# Shaping a minibinder for a Nocardia DUF4254 protein

The target is a DUF4254 domain-containing protein from Nocardia. Its binding site is mostly helical, mixing hydrophobic side chains with histidines and charged residues.

Target sequence: MVGGQLLWYARDLAILHERRLVGRGGSIDTRPATVVEIERRRGELVMAIDDWVVRNVPQHRLGATLHTETIGAVIDRLAEASVRAHHALMTLDAHDDLLHSAWHHLAELADAYDDLVRDVLAGRRRLPEW

Starting binder sequence: MSEEIKKEFEEIKKRALEFYRNVIPSFLEAELFIRVDPDLSEEEKEKLIKKYKEKLKEFRKIIDEFEEFKEKLK

Predicted structure:
């Protein structure tokens, strides 16, 4: 089942963003070598998503507007925003504007992703292959 | 802040954390992957898209609850 494997990639991206965020302020190892390894793993996951998109998502519409980010990059942004919104929930007061703006930002990215997917499937937008 | 407001916030937080742990990082991408899957019949795609949209609706409800809660604090 193809969709199940890709859901694992996005979940793994979220785990890596969580490790990066907690490591900065927590007891987990924050040495530069650990950060470099996390970033390397994120890059591999983004490439895996993008490779799948190239192979499976038809983008043959002439005249479609080019979107400037790959789907892997967009999903990586969503994963990061999700982790930051939950971290804010765990660490900030209910009155803190940063908590509410983190969740609003996540909602904005989710809406933008939903629009991008609809436009790509309709042939109104196309994705970069770089 | 009253104890009732604190309890309300903790309930919203609990649902958001459970949703995050089980669904949120992956479900936002799911519609694209389901729609283009060559191994799914159109009936299977419709069933999975319905499940995806139900989860997206729950996500939107959590966001709405945070916004409504913020208005209560004004």
């Amino acid at each position: 089942m193809v969709g199940g494997q890709l859901l694992w990639y996005a979940r793994d991206l979220a785990i890596l963003h969580e490790r990066r965020l907690v490591g900065r302020g927590g007891s987990i190892d924050t040495r530069p070598a650990t950060v470099v390894e996390i970033e390397r793993r994120r890059g591999e996951l983004v490439m895996a998503i993008d490779d799948w998109v190239v192979r499976n998502v038809p983008q043959h519409r002439l005249g479609a507007t080019l979107h400037t980010e790959t789907i892997g990059a967009v999903i990586d942004r969503l994963a990061e925003a999700s982790v930051r919104a939950h971290h804010a929930l765990m660490t900030l007061d209910a009155h803190d504007d940063l908590l509410h703006s983190a969740w609003h930002h996540l909602a904005e990215l989710a809406d933008a992703y939903d629009d991008l997917v609809r436009d790509v499937l309709a042939g109104r937008r196309r994705l970069p292959e770089w | 802040m009253s104890e009732e407001i604190k309890k309300e916030f903790e309930e919203i937080k609990k649902r958001a954390l459970e949703f995050y742990r089980n669904v949120i990082p992956s479900f936002l991408e799911a519609e694209l992957f389901i729609r283009v899957d060559p191994d799914l019949s159109e009936e299977e795609k419709e069933k999975l898209i319905k499940k995806y949209k139900e989860k997206l609706k729950e996500f939107r409800k959590i966001i709405d609850e945070f916004e409504e809660f913020k208005e209560k604090l004004k």

The binder has 74 residues and three helices. Helix 1 lies against target His86, Leu89 and Trp103, helix 2 against target Trp52, Val57 and Leu121, and helix 3 along the target stretch from Ala94 to Asp111.

Every replacement is in the binder, and each mutant is compared with the template, the best design so far. All structures and binding effects here are computed, and only experiments could confirm them.

## 1. Phe9Tyr/Arg60Leu

What does Phe9Tyr/Arg60Leu do to predicted binding?

Result: Decline. In the template, Phe9 in helix 1 rests against target Ala94 and Leu99, while Arg60 in helix 3 forms a salt bridge with target Asp111. The mutant cannot be placed reliably on the target, so contacts cannot tell us which replacement is responsible.

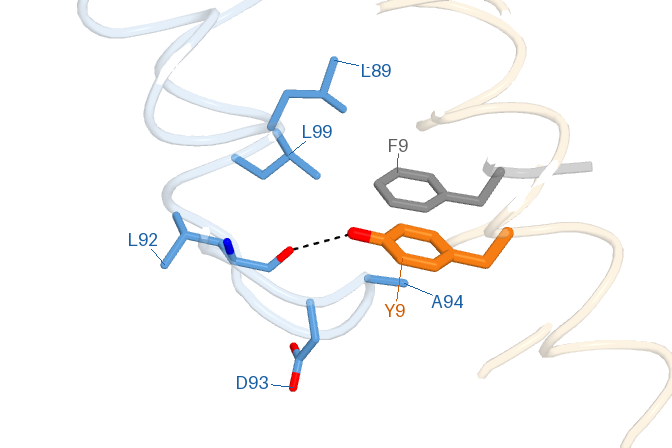
Phe9Tyr near target Leu89, Ala94 and Leu99, with the old side chain gray, the new one orange and target residues blue. Dashes in these pictures mark polar contacts in a single prediction; the discussion ignores those that don't recur across predictions.

## 2. Phe9Trp

Does Phe9Trp gain or lose affinity?

Result: It gains predicted affinity and becomes the template. Tryptophan keeps the contacts with target Ala94 and Leu99 and also reaches Leu89, suggesting that its larger ring covers this hydrophobic patch more fully.

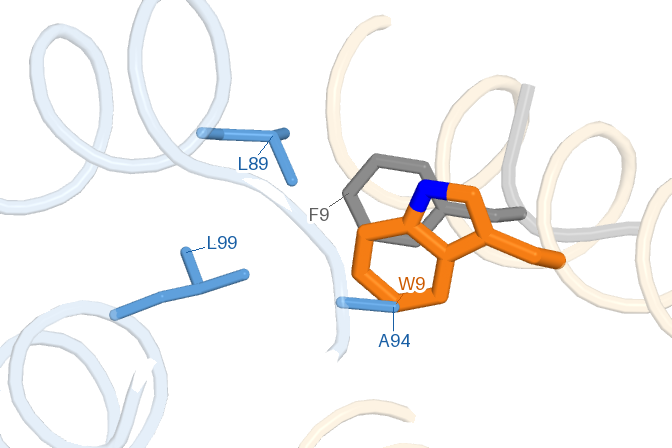
Phe9Trp beside target Leu89, Ala94 and Leu99.

## 3. Leu32Ala

Does Leu32Ala compromise binding?

Result: Yes, the predicted loss is large. Leu32 in helix 2 nestles among target Val57, Ile71, Val117 and Leu121. Alanine is probably too short to fill that hydrophobic pocket, although the mutant's own position on the target is uncertain.

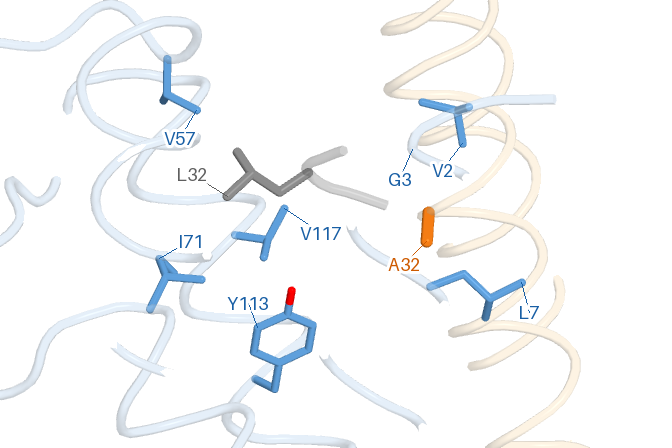
Leu32Ala, overlaid on the template's pose, with target Val57, Ile71 and Val117.

## 4. Leu17His/Ile24Met

Which word sums up the modelled effect of Leu17His/Ile24Met on binding?

Result: Improvement, and both helix 1 replacements are kept. Leu17 touched target Leu89 and Met90; histidine retains Met90 and hydrogen-bonds to target His86. Ile24 grazed target Ser82 and Leu106, while methionine finds no lasting partner here. The hydrogen bond is a plausible cause, but neither replacement is tested alone.

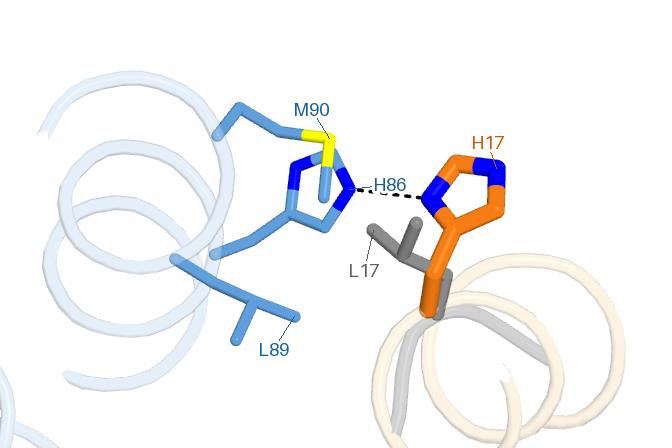
Leu17His with target His86, Leu89 and Met90.

## 5. Phe33Leu

Is affinity gained or lost with Phe33Leu?

Result: Neither; predicted affinity is about the same, and the template stays. At this helix 2 position, leucine still meets target Leu6 and Trp52 but no longer Ile75. A smaller hydrophobic side chain seems adequate in this setting.

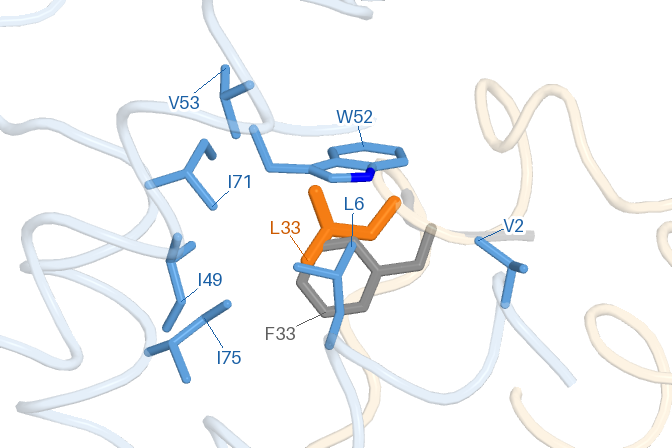
Phe33Leu among target Leu6, Trp52 and Ile75.

## 6. Ile34Val

Does Ile34Val weaken binding?

Result: No, it is predicted to roughly match the template, which is retained. Neither side chain at this helix 2 position steadily engages the target, which may explain the tolerance. Nearby contacts shift with little net effect.

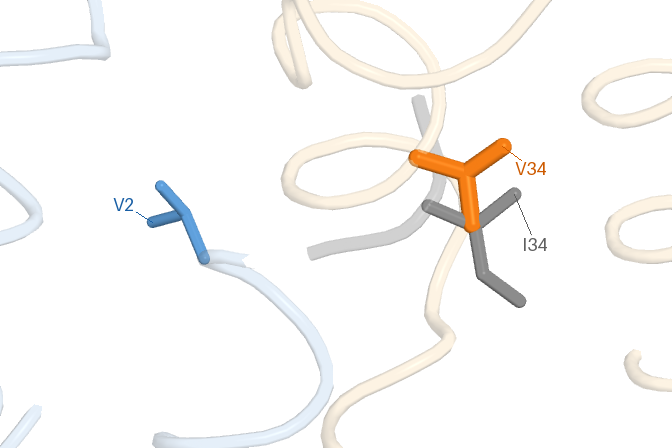
Ile34Val near target Val2.

## 7. Asp37His/Glu67Asn

What change in binding is expected from Asp37His/Glu67Asn?

Result: None, so neither is kept. In a binder loop, histidine preserves the contact with target Val2 but loses aspartate's hydrogen bonds to the backbone of target Val2 and Gly3. In helix 3, asparagine gives up a faint contact with target His104. These interactions appear dispensable, though a new hydrogen bond from binder Glu29 to the target Trp8 backbone may compensate.

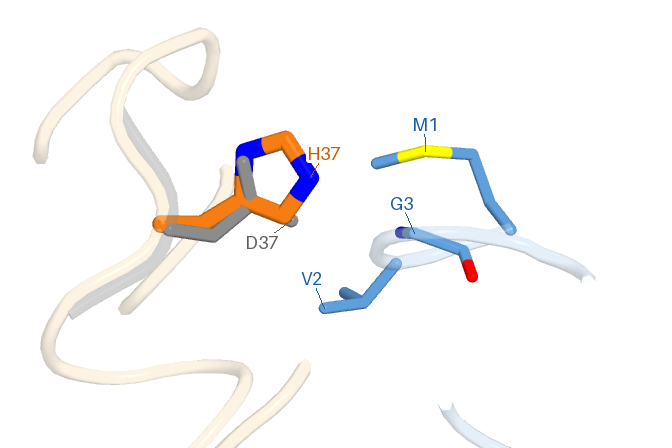
Asp37His beside target Met1, Val2 and Gly3.

## 8. Trp9Tyr/Ala16Ile

Does affinity rise or fall with Trp9Tyr/Ala16Ile?

Result: Predicted affinity falls. Tyrosine keeps target Ala94 but lets go of Leu89 and Leu99. Further along helix 1, isoleucine adds target Leu89 to alanine's contact with Trp103. Both mutants carrying Tyr9 fare worse, hinting that its hydroxyl suits this patch poorly, but each includes another replacement.

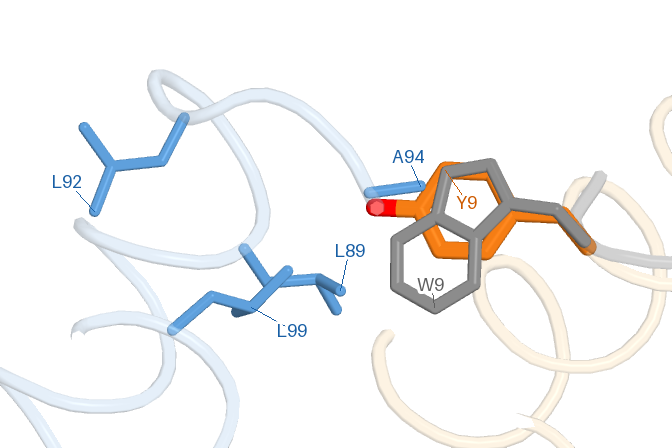
Trp9Tyr with target Leu89, Ala94 and Leu99.

## 9. Ile62Ala

Does binding suffer with Ile62Ala?

Result: Yes, it is predicted to weaken. Ile62 in helix 3 leans on target Trp103, whereas alanine makes no consistent contact. Shortening the side chain probably removes useful hydrophobic cover from that ring.

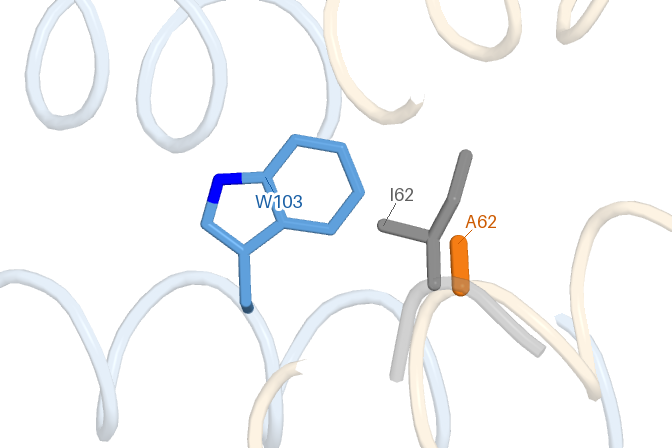
Ile62Ala beside target Trp103.

## 10. Glu29Phe/Phe59Val

What verdict describes the computed binding effect of Glu29Phe/Phe59Val?

Result: Decline. In the loop after helix 1, phenylalanine adds target Leu7, Ala10 and Tyr113 to glutamate's contact with Ile75. In helix 3, Phe59 spanned target Leu106, Ala107 and Ala110, but valine reaches only Ala107. That loss may outweigh the added packing, though either replacement could be at fault.

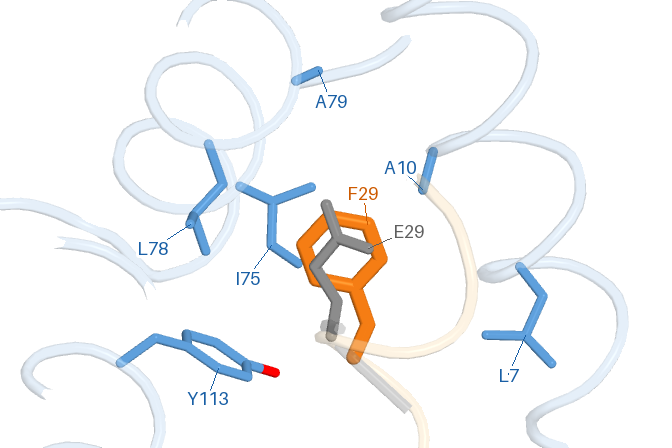
Glu29Phe among target Leu7, Ala10, Ile75 and Tyr113.

## 11. Lys13Arg/Leu32Tyr

Does Lys13Arg/Leu32Tyr gain or lose affinity?

Result: Neither; modelled affinity is roughly conserved, and the template stands. Arginine in helix 1 keeps target Leu89 but drops Met90. Tyrosine holds target Ile71 and Val117, trading Val57 and Leu121 for Leu127. Set beside the alanine mutant, this suggests that position 32 needs bulk more than one exact shape.

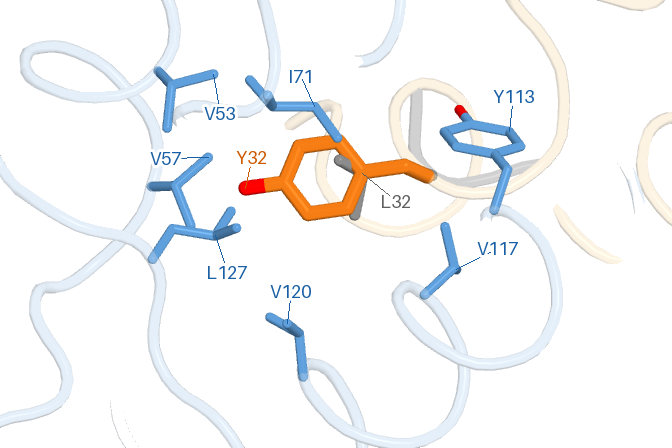
Leu32Tyr with target Val57, Ile71, Val117 and Leu127.

## 12. Val36Phe

Does Val36Phe compromise binding?

Result: No, it is a predicted improvement and joins the template. Valine in helix 2 touched target Trp52, Asn56 and Val57. Phenylalanine leaves Asn56, keeps the others and extends to target Pro58, Val120 and Leu121. Its ring apparently bridges hydrophobic surfaces too far apart for valine.

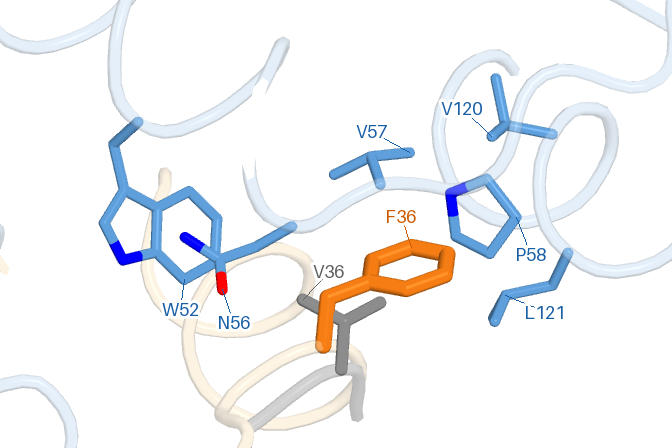
Val36Phe among target Trp52, Val57, Pro58, Val120 and Leu121.

## 13. Ile34Val/Phe59Tyr

What is predicted for binding with Ile34Val/Phe59Tyr?

Result: Decline. Position 34 still lacks a stable partner, while tyrosine keeps target Ala110 but loses Leu106 and Ala107. Since Ile34Val alone was neutral on an earlier template, Phe59Tyr is the likelier cause, perhaps because its hydroxyl is hard to accommodate on this nonpolar surface.

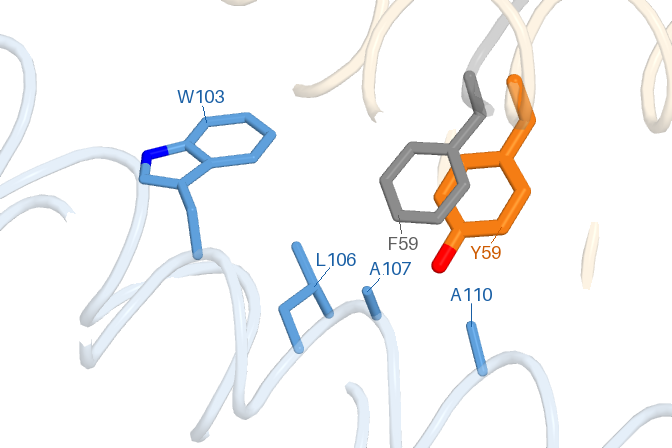
Phe59Tyr with target Trp103, Leu106, Ala107 and Ala110.

## 14. Glu31Ser/Phe33Leu

Which way does affinity move with Glu31Ser/Phe33Leu?

Result: Predicted affinity drops. Glu31 in helix 2 lay against target Val117, close to the like charge of target Asp114. Serine removes that charge but only brushes target Tyr113 and Val117. Leucine keeps target Leu6 and Trp52 and adds Gly3, but loses Ile49 and Ile75. Phe33Leu was tolerated earlier, so the cost may come from serine, the combination or the changed template.

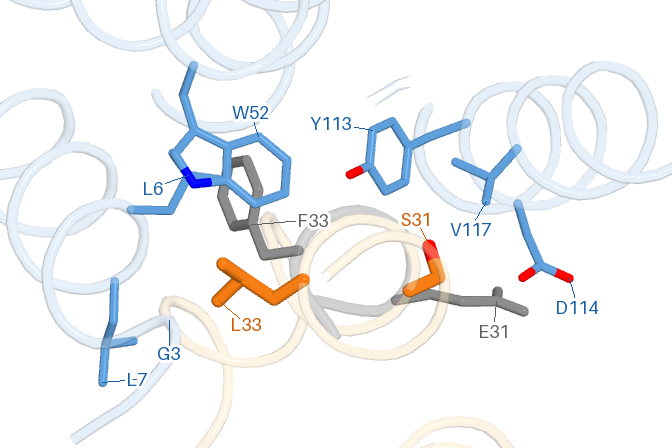
Glu31Ser/Phe33Leu with target Leu6, Trp52, Asp114 and Val117.

## 15. Arg60Tyr

Does Arg60Tyr impair binding?

Result: No, predicted binding is about equal, and arginine stays. Tyrosine exchanges the salt bridge to target Asp111 for packing against that residue and hydrogen bonds to its side chain and backbone. These seem to make up for the lost charge pairing.

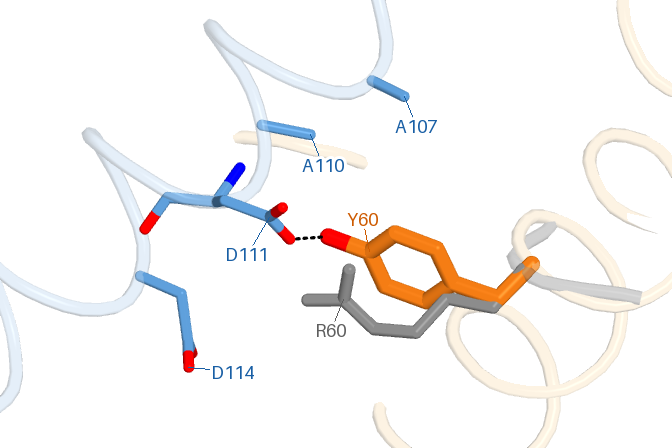
Arg60Tyr near target Asp111 and Asp114.

## 16. Ile62Val

Which word captures the expected binding effect of Ile62Val?

Result: Decline. Isoleucine only skims target Trp103 in this template, and valine actually sits against it, so the local contact does not explain the loss. Elsewhere some contacts form and others break, including binder His17 with target Met90, possibly reflecting a shift in how the helices sit.

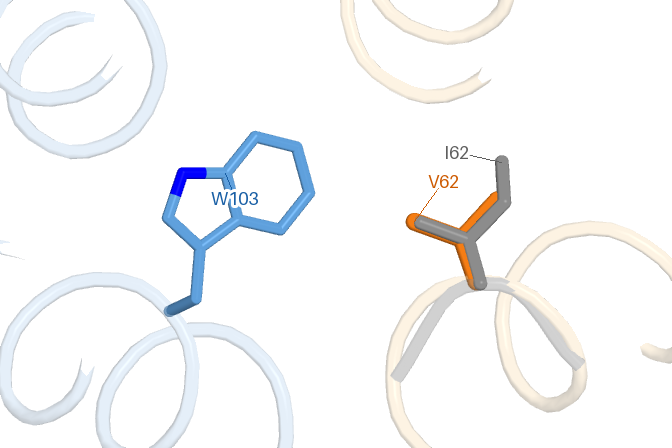
Ile62Val beside target Trp103.

## 17. Leu40Arg

Does Leu40Arg raise or lower affinity?

Result: Neither; computed affinity holds about steady, and leucine stays. This loop position had no regular partner, and arginine hydrogen-bonds to the backbone of target Met1. A bond to a probably mobile chain end may be worth little.

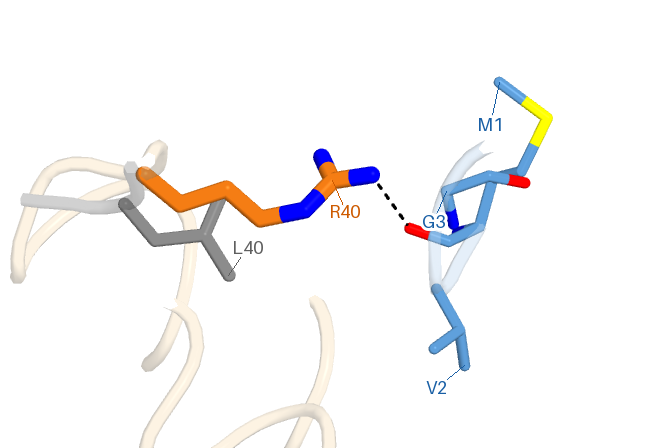
Leu40Arg near target Met1, Val2 and Gly3.

## 18. His17Gln/Leu73Asn

Does His17Gln/Leu73Asn compromise binding?

Result: Yes, predicted binding weakens. Glutamine stays against target Met90 but loses the hydrogen bond to His86. Leu73, at the end of helix 3, covered target Ala94 and His95, whereas the polar asparagine scarcely reaches His95. Either loss could matter.

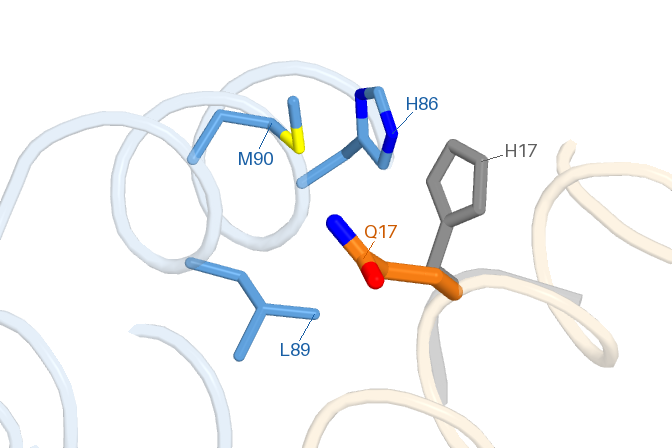
His17Gln with target His86, Leu89 and Met90.

## 19. Tyr52Arg/Leu56Lys

What does Tyr52Arg/Leu56Lys do to modelled binding?

Result: Improvement, and both are kept. The old helix 3 side chains made only glancing contact with target Asp114. Arginine now forms a salt bridge with it, and lysine pairs with both target Asp111 and Asp114. Binder Glu31 also no longer sits close to that like-charged Asp114. Charge complementarity is the likely benefit, though each replacement's share is unknown.

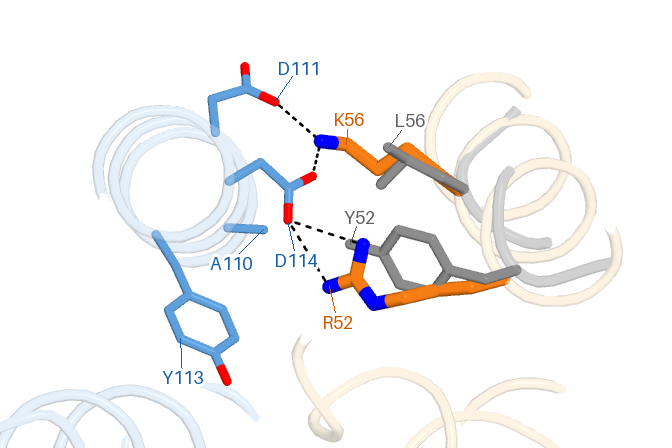
Tyr52Arg/Leu56Lys with target Asp111 and Asp114.

## What this target wants from a binder

The best design is Phe9Trp/Leu17His/Ile24Met/Val36Phe/Tyr52Arg/Leu56Lys, predicted to bind far better than the starting design, with a confidently modelled interface.

Final binder sequence: MSEEIKKEWEEIKKRAHEFYRNVMPSFLEAELFIRFDPDLSEEEKEKLIKKRKEKKKEFRKIIDEFEEFKEKLK

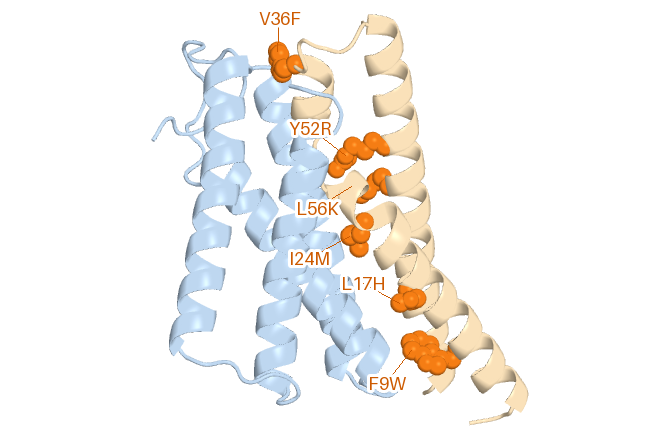
The final complex, with the target pale blue, the binder pale orange and side chains that differ from the start as orange spheres.

The predictions favor large hydrophobic side chains at both ends of the interface. Binder Trp9 covers target Leu89, Ala94 and Leu99, while binder Phe36 reaches target Val57, Pro58 and Leu121, and each helps as a single replacement. Binder position 32 needs bulk, with leucine serving well. Phenylalanine is the safer choice at 33, although leucine alone is tolerated. Along the target helix bearing Trp103 and Ala107, the predictions favor keeping binder Phe59 and Ile62.

Polar residues are favored where they meet a complementary side chain. Binder Arg52 and Lys56 together suit target Asp111 and Asp114, while binder position 60 can engage Asp111 through either arginine or tyrosine. Binder His17 offers a hydrogen bond to target His86, although its benefit is seen only alongside Ile24Met.

Above all, the predictions argue against cutting binder position 32 down to alanine, and they also disfavor shortening Ile62. Paired replacements give more tentative warnings against tyrosine at 9, valine or tyrosine at 59, and the combinations Glu31Ser/Phe33Leu and His17Gln/Leu73Asn. Extra hydrogen bonding to the target's amino terminus appears to offer little compared with covering its hydrophobic patches and pairing with its aspartates.